A nanobody against the ribonuclease P protein of a Patescibacteria species

One phenylalanine stood out on this target: a large aromatic side chain on a strand, with a glycine close by on either side and lysines and arginines in the neighborhood. Any binder settling here had to deal with a greasy patch and positive charge at once. The target was the protein component of ribonuclease P from the Patescibacteria group, a protein that helps an RNA enzyme trim precursor tRNAs.

Target sequence: MLPKENRLRLDKDIKTLFAKGKGVFGVICGIKYRSNHLSVSRFAVVVGIKVSKKAVVRNRLRRQIRAMLRQELEHFRPGYDLMILVRPAAVNQTRDEIQTDLLKNLKKTPVL

The binder was a nanobody, numbered here straight along its chain.

Starting binder sequence: QVQLQESGGGLVQAGGSLRLSCAASGTNFDDDYFGWYRQAPGKEREFVAAIIDVDVTFYADSVKGRFTISRDNAKNTVYLQMNSLKPEDTAVYYCAVDVMNERTRVYERYWGQGTQVTVSS

Predicted complex (target, then binder):
Amino acid sequence: MLPKENRLRLDKDIKTLFAKGKGVFGVICGIKYRSNHLSVSRFAVVVGIKVSKKAVVRNRLRRQIRAMLRQELEHFRPGYDLMILVRPAAVNQTRDEIQTDLLKNLKKTPVL
Amino acid sequence: QVQLQESGGGLVQAGGSLRLSCAASGTNFDDDYFGWYRQAPGKEREFVAAIIDVDVTFYADSVKGRFTISRDNAKNTVYLQMNSLKPEDTAVYYCAVDVMNERTRVYERYWGQGTQVTVSS
């Protein structure tokens, strides 16, 4: 579970990320990101119905990705808001494959 | 080439409704992200709504509960249903899509030309 201060959850901040953020993507996930001018970096994880029609699968993916983010938290630079956009290909991937793609794409952002 | 064509704008009384359409062409939009933005005279363009997939939506506070973004993948069209319109909603409304550029591995944003919405008091 991500610490409360590392959760991107306010509608205002998410709207700004859509309006002004940059984006990169890989096979399993896309990432929208921007500077937030805070002392921490914050993350949201989005899993749409095209990834899976089963809520239990979508919730499992959210939990797995949040755990991966928590695992790497001390390595992230502060000051960024990021949205992790899970792509349909994620449903057919192992935890290790998802983690590899996530970290590869995070390294394309200033947060790593 | 990515092209976005908005329609459905016009003049409406306060309390009325309009439905904007944004027809998209020029690439496969399955994994792309659509949004509606608006710009009133003398103001910066502001976020109105976004849709990821067909089911993950976000709204500006000023339109929440009154506007609904939706997507028809068979028609490659994004809609904005605008109910309970207020004079403050008067603006040029723009459709935008963030498209994955496979060569650079970044999202690139494309804009429509805009459609005028005018809400009389």
């Amino acid at each position: 579970m991500l610490p409360k201060e590392n959760r991107l959850r306010l509608d205002k901040d998410i709207k700004t990320l859509f309006a002004k953020g940059k984006g990169v993507f890989g096979v399993i996930c896309g990432i929208k990101y921007r500077s937030n001018h805070l002392s921490v970096s914050r993350f949201a994880v989005v899993v749409g119905i095209k990834v899976s029609k089963k809520a239990v699968v979508r919730n499992r993916l959210r939990r797995q990705i949040r755990a991966m983010l928590r695992q790497e938290l001390e390595h992230f630079r502060p000051g960024y808001d990021l949205m992790i956009l899970v792509r349909p290909a994620a449903v057919n991937q192992t935890r290790d494959e998802i983690q590899t793609d996530l970290l590869k794409n995070l390294k394309k952002t200033p947060v790593l | 080439q990515v092209q976005l064509q908005e329609s459905g704008g016009g003049l409406v009384q306060a309390g009325g409704s309009l439905r904007l359409s944004c027809a998209a062409s020029g690439t496969n939009f399955d994994d792309d992200y659509f949004g509606w933005y608006r710009q009133a005279p003398g103001k910066e363009r502001e976020f109105v709504a976004a849709i990821i997939d067909v089911d993950v939506t976000f709204y500006a506070d000023s339109v929440k509960g009154r506007f609904t973004i939706s997507r028809d993948n068979a028609k490659n069209t994004v809609y904005l249903q605008m109910n309970s319109l207020k004079p403050e909603d008067t603006a040029v409304y723009y459709c935008a899509v963030d498209v994955m550029n496979e060569r650079t591995r970044v999202y690139e944003r494309y804009w429509g030309q805009g459609t005028q919405v005018t809400v009389s008091s």

Every structure and every binding outcome in this talk was computed; nothing was measured at the bench.

The phenylalanine was the target's Phe25. In the starting model, the binder's third loop ran beside it, with Arg105 and Tyr107 forming backbone-to-backbone hydrogen bonds to the target's Phe25 and Gly23. Binder acids faced the positive charge: Asp31 paired with the target's Arg87, and Asp98 with its Lys32. The second loop, around Asp53 and Asp55, held the target's Gly48 to Lys50 stretch, and nearby binder residues lay over the target's Phe18 and Ile14. Each mutant below was built on the best design so far.

The first mutant was M100P, in the third loop. The change was predicted to do essentially nothing, and it was not carried forward. Met100 had rested against the target's Phe25 and Arg87. Pro100 kept Phe25 but let go of Arg87, and the binder's Arg105 lost its own packing against Phe25. Proline is also nonpolar, which may be why it served about as well beside the phenylalanine.

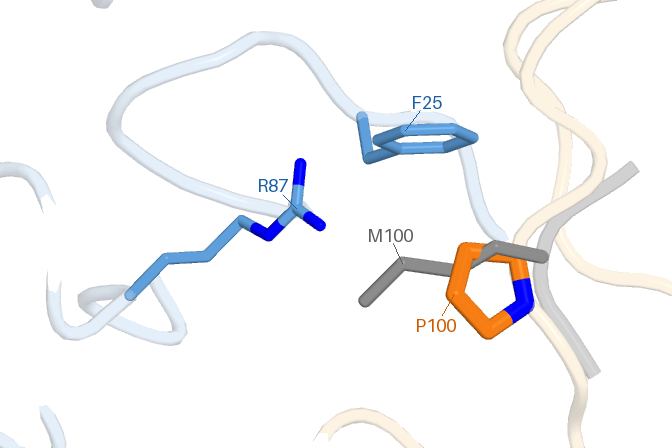
M100P, with the old side chain in gray, the new one in orange, and the target's Phe25 and Arg87 in blue. Here and below, any dashes link polar atoms that lie close in one sampled model; some don't hold up in repeat predictions, and the text doesn't count them.

Next came R109D, near the end of the third loop. With this variant on the binder, predicted affinity decreased greatly relative to the best design so far, and the starting sequence stood. Arg109's side chain had hydrogen-bonded to the backbone of the target's Phe18 and Ala19, while sitting close to the like-charged Lys32. The aspartate mutant had no reliably modelled position, so its contacts could not be read. Charge alone would have favored an acid beside Lys32, so something else probably decided this one.

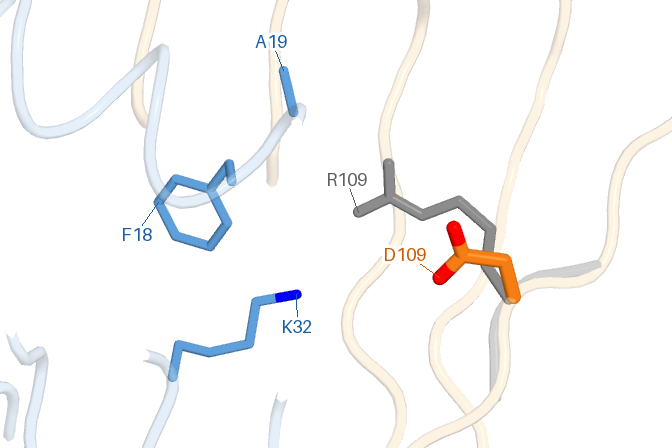
R109D laid onto the earlier design's pose, with the target's Phe18, Ala19 and Lys32.

The third mutant was F58T, in the second loop. With this mutation made, the binder was predicted to bind the target worse, and it was dropped. Phe58 had sat against the target's Ile14; Thr58 touched Phe18 instead. Elsewhere the binder's Tyr33 gained Lys32, but Met100 lost Arg87 and Glu102 lost Phe25. The likely reason is size and polarity: threonine is smaller and more polar, and offers less to a greasy surface.

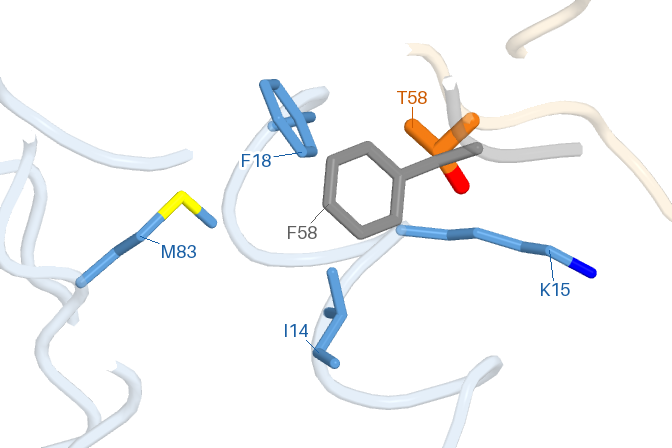
F58T, with the target's Ile14, Lys15, Phe18 and Met83.

Then three mutations went into the third loop together: R105Y, Y107I and R109P. The computed ranking placed this mutant far below the best design so far, and none of the three was kept. Before the change, Arg105 had its backbone bond to Phe25 and lay against that ring, though near the like-charged Lys108 of the target. Tyr107 had its backbone bond to Gly23 and covered Gly23, Val24 and Phe25. Arg109 held the backbone of Phe18 and Ala19. None of the replacements could be placed with confidence, and because they came together, the blame could not be divided.

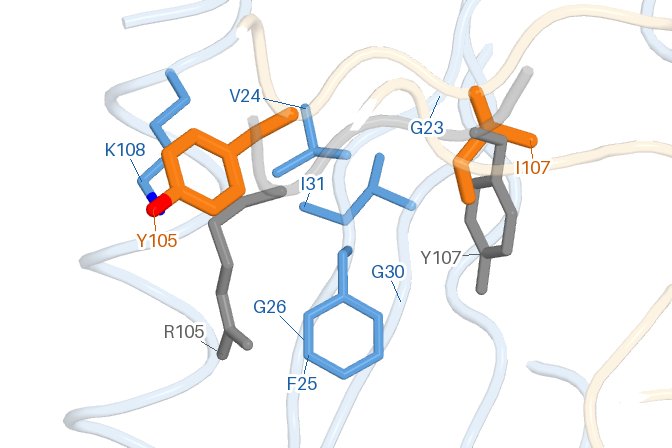
Y107I and R105Y, with the target's Gly23, Val24, Phe25, Gly26, Gly30, Ile31 and Lys108.

The next mutant was Y33L, in the first loop. The change was predicted to help, and it was carried forward. Tyr33 had rested against the target's Leu85. Leu33 kept that contact and added Lys32, while the binder's Ile52 picked up Val46. Leucine is smaller than tyrosine and wholly nonpolar, which probably suited a leucine neighbor.

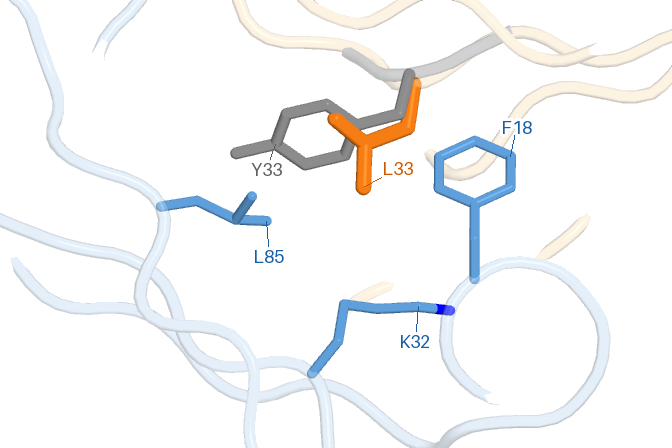
Y33L, with the target's Phe18, Lys32 and Leu85.

On that improved design, R105W was tried. With this variant on the binder, predicted affinity decreased greatly relative to the best design so far, and arginine stayed. Arg105 had combined its backbone bond to Phe25 with side-chain packing on the same residue. The tryptophan had no dependable position in the model. An aromatic side chain might have been expected to suit Phe25, so the contacts left this drop unexplained.

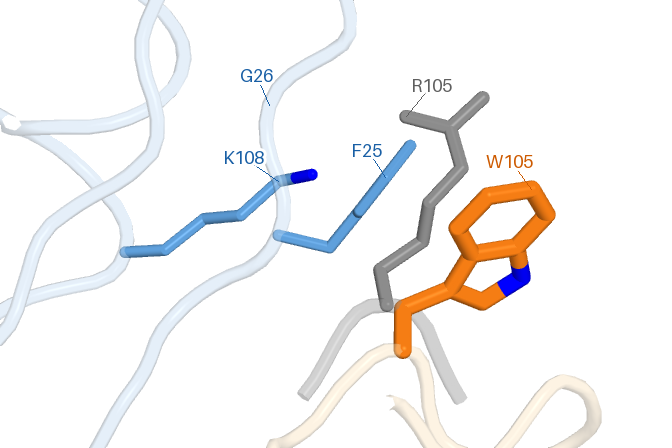
R105W, with the target's Phe25, Gly26 and Lys108.

The same position was then emptied with R105G. With this mutation made, the binder was predicted to bind the target far worse, and it was rejected. Gly105 kept the backbone bond to Phe25 but had no side chain to lay against the ring. Contacts also disappeared elsewhere: Ile52 with Val46, Asp53 with Ile49, and Met100 with Arg87. The backbone bond alone evidently did not sustain the prediction, though the contacts did not account for so large a fall.

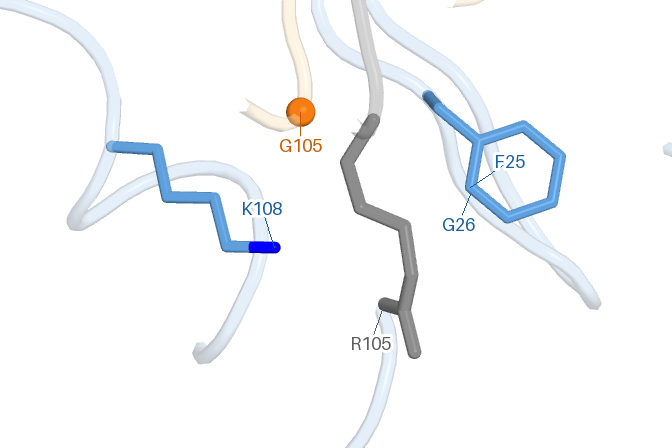
R105G, with the target's Phe25, Gly26 and Lys108.

Position 109 came up again, this time as R109H. The computed ranking placed it above the best design so far, and histidine was carried forward. The arginine's hydrogen bonds to the backbone of Phe18 and Ala19 gave way to a side-chain bond to the backbone of Gly21, with the ring against Ala19 and Lys20. Around it, Tyr37 gained a side-chain bond to the backbone of Lys15 and contact with Phe18, and Phe47 gained Ile14. There were losses too: Leu33 with Lys32, Ile52 with Phe18, and the salt bridge from the binder's Lys64 to the target's Asp11. Histidine probably fitted because its ring can both pack and hydrogen-bond, with less positive charge near the target's lysines.

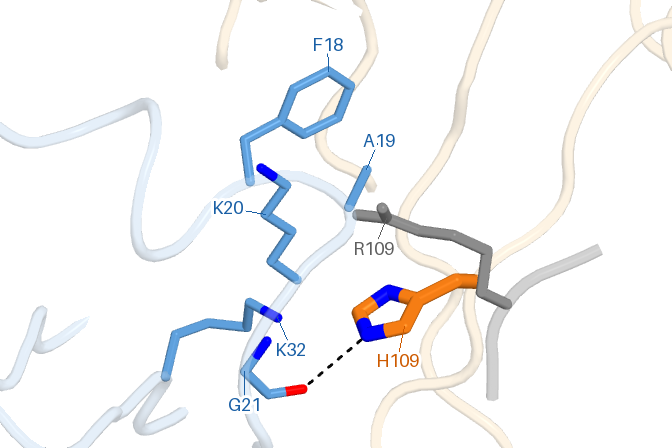
R109H, with the target's Phe18, Ala19, Lys20, Gly21 and Lys32.

With Leu33 and His109 in place, the next mutant was R105I. The change was predicted to hurt badly, and it was not kept. Arg105 had been bonded to the backbone of Phe25 and packed against it, with the like-charged Arg87 nearby. Ile105 formed its backbone bond with Gly23 instead, and Tyr107 lost its own bond there. Tyr37's bond to the backbone of Lys15 and Glu102's salt bridge to Arg87 went as well. The change of partner suggests that the loop settled differently, at the expense of contacts around it.

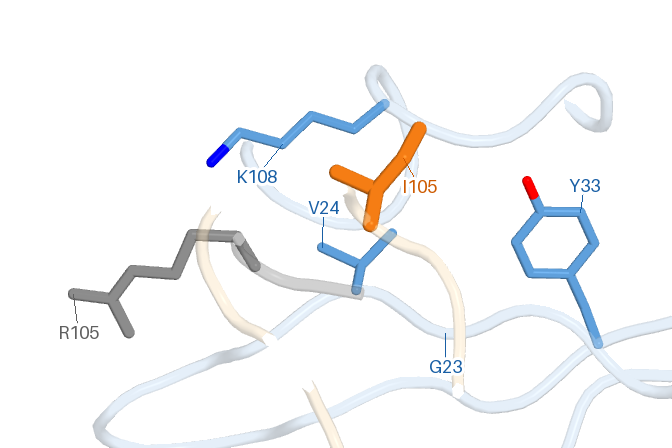
R105I, with the old binder laid onto the new pose, and the target's Gly23, Val24, Tyr33 and Lys108.

Three mutations followed together: R105G, Y107A and H109N. With this variant on the binder, predicted affinity decreased greatly relative to the best design so far, and all three were dropped. They replaced the arginine over Phe25, the tyrosine over Gly23, Val24, Phe25 and Lys32, and the histidine at Ala19, Lys20 and Gly21. No replacement had a trustworthy position. R105G had been costly by itself in an earlier design, but its share here was not isolated. The combined loss of side-chain bulk is a plausible reason.

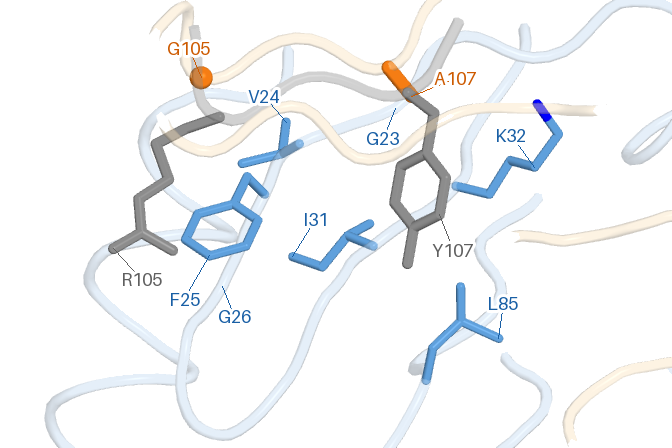
Y107A and R105G, with the target's Gly23, Val24, Phe25, Gly26, Ile31, Lys32 and Leu85.

Y107I was then tested by itself. With this mutation made, the binder was predicted to bind the target about equally well, so the tyrosine stayed. Ile107 kept the backbone bond to Gly23 and the contact with Gly23 and Val24, but gave up Phe25 and Lys32. Nearby, His109 gained Phe18, while Phe47 lost it and Asp98 lost its bond to the backbone of Ala19. Isoleucine's nonpolar bulk, with the backbone bond intact, may have been enough to hold level.

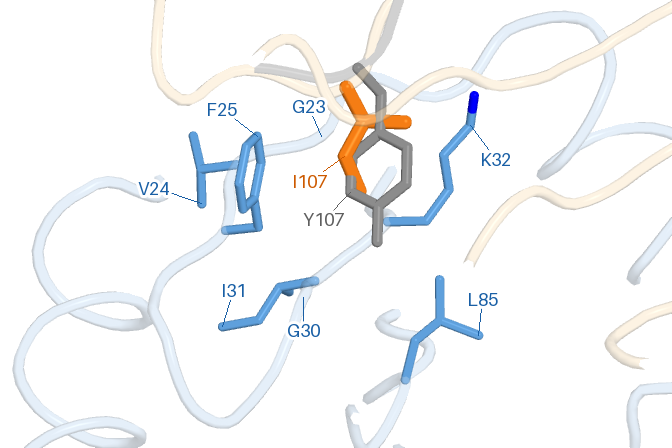
Y107I, with the target's Gly23, Val24, Phe25, Gly30, Ile31, Lys32 and Leu85.

The next mutant was N101T, still in the third loop. The computed ranking placed it below the best design so far, and it was set aside. Asn101 had only grazed Phe25, and Thr101 made no lasting contact. His109 gained Phe18, while Tyr37 lost its bond to the backbone of Phe18, Phe47 lost Phe18, and Asp98 lost the backbone of Ala19. Those same three losses had accompanied Y107I, which held level, so they do not explain the decline.

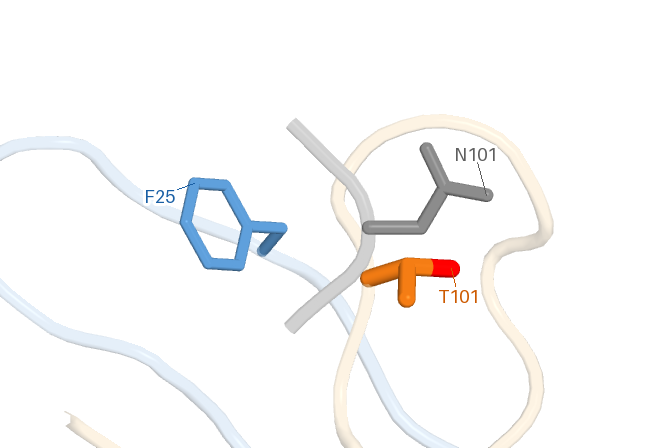
N101T, with the target's Phe25.

Another triple mutant joined N28D, R105G and V106E. The change was predicted to hurt badly, and nothing was carried forward. Position 28 had no steady contact before or after. Gly105 kept the backbone bond to Phe25 but lost the packing. Val106 had lightly touched Gly23, Val24 and Phe25; Glu106 reached only Gly23. Phe47 and Ala50 lost Phe18, and Met100 lost Arg87. Putting a charged side chain where a nonpolar one had been may have contributed, but the three effects could not be separated.

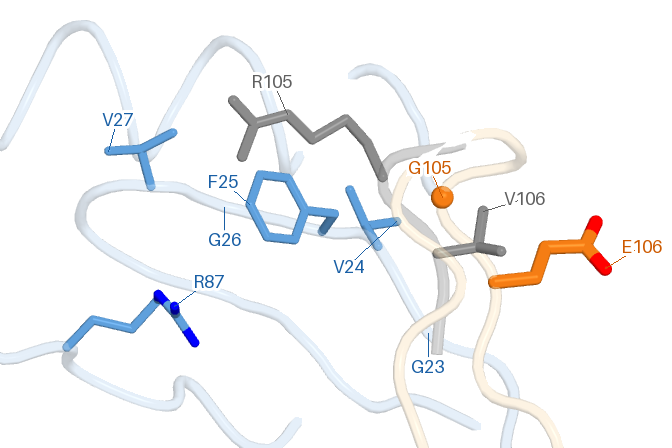
R105G and V106E, with the target's Gly23, Val24, Phe25, Gly26, Val27 and Arg87.

The following mutant combined A50V and V56I in the second loop with R105W in the third. With this variant on the binder, predicted affinity increased relative to the best design so far, and all three were carried forward. Val50 kept Phe18 and added Ile14. Ile56 moved from Val46 to Gly48. Trp105 kept the backbone bond to Phe25 and lay against Phe25 and Gly26. Phe58 gained Asp11, while Ile52 lost Met83. R105W alone had failed in an earlier design, so its setting seems to matter. Added nonpolar bulk is a reasonable explanation for the set, but no single mutation earned the credit.

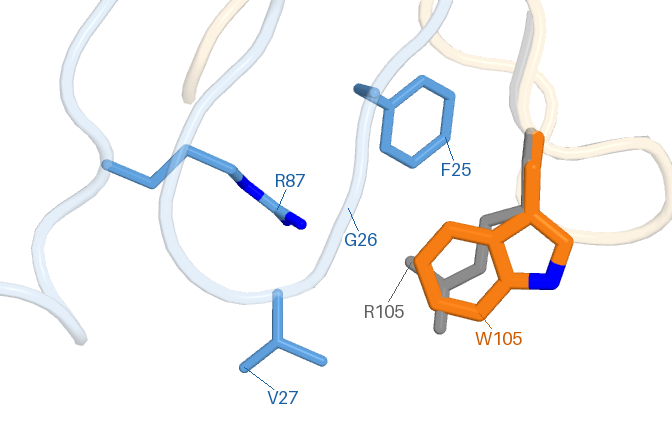
R105W, with the target's Phe25, Gly26, Val27 and Arg87.

On this new design came N101Y, W105T and H109D together. With these mutations made, the binder was predicted to bind the target far worse, and they were rejected. Asn101 had barely met Phe25, Trp105 had covered Phe25 and Gly26, and His109 had held Ala19, Lys20 and the backbone of Gly21. None of the new side chains was placed reliably. Aspartate at 109 had already done badly in place of arginine, which makes it a suspect, not a proven cause.

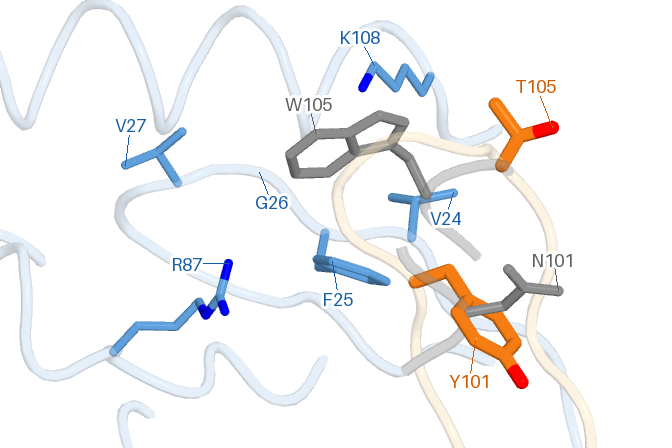
W105T and N101Y laid onto the earlier design's pose, with the target's Val24, Phe25, Gly26, Val27, Arg87 and Lys108.

Then W105G removed the tryptophan. The computed ranking placed it level with the best design so far, so Trp105 remained. Gly105 lost the backbone bond and the packing, keeping only light contact with Gly23, Val24 and Phe25, while Ile56 gained Val46. In this setting the tryptophan's bulk seems to have been dispensable, unlike the arginine's in the earlier design.

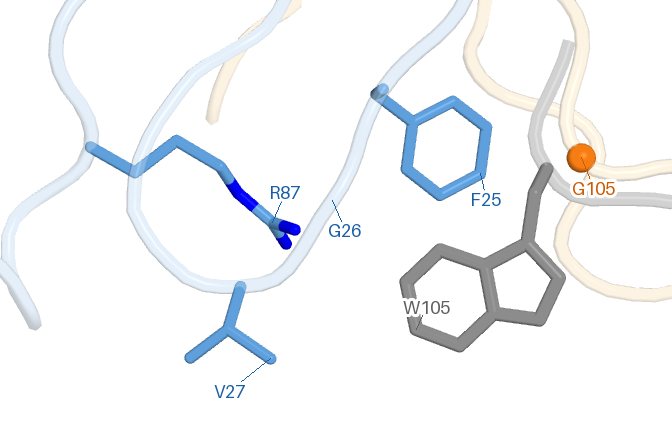
W105G, with the target's Phe25, Gly26, Val27 and Arg87.

That was the final trial. The overall best was the mutant that brought in A50V, V56I and R105W on top of Y33L and R109H, and it was predicted to bind far better than the starting design.

Final binder sequence: QVQLQESGGGLVQAGGSLRLSCAASGTNFDDDLFGWYRQAPGKEREFVAVIIDVDITFYADSVKGRFTISRDNAKNTVYLQMNSLKPEDTAVYYCAVDVMNERTWVYEHYWGQGTQVTVSS

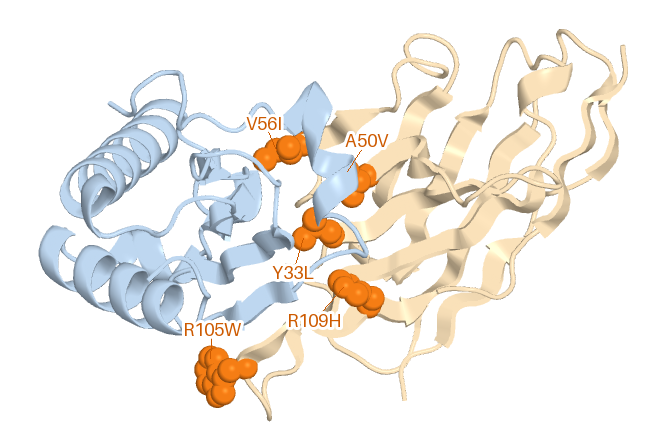
The whole final complex, with the target in pale blue, the binder in pale orange, and the side chains that differ from the start as orange spheres.

So what did this target want from a binder? Over its greasy patch at Ile14, Phe18 and Leu85, the predictions favored nonpolar side chains: leucine at 33, a large aromatic rather than threonine at 58, and probably valine at 50, though that last change was tested only in company. At 109 they favored histidine, which could pack and hydrogen-bond near Ala19 to Gly21. Aspartate was the one to avoid there; asparagine and proline appeared only in failed combinations.

Beside Phe25, position 105 depended on its setting. Replacing arginine alone with tryptophan, glycine or isoleucine was costly in the earlier designs, yet tryptophan and glycine ranked level in the last one. Position 107 accepted tyrosine or isoleucine, position 100 accepted methionine or proline, and asparagine was better left alone than changed to threonine at 101. The binder's acids at 31, 98 and 102 faced Arg87 and Lys32, while those at 53 and 55 held the Ile49 and Lys50 stretch. They were never mutated, so keeping them is a sensible inference from charge and contacts, not a tested result.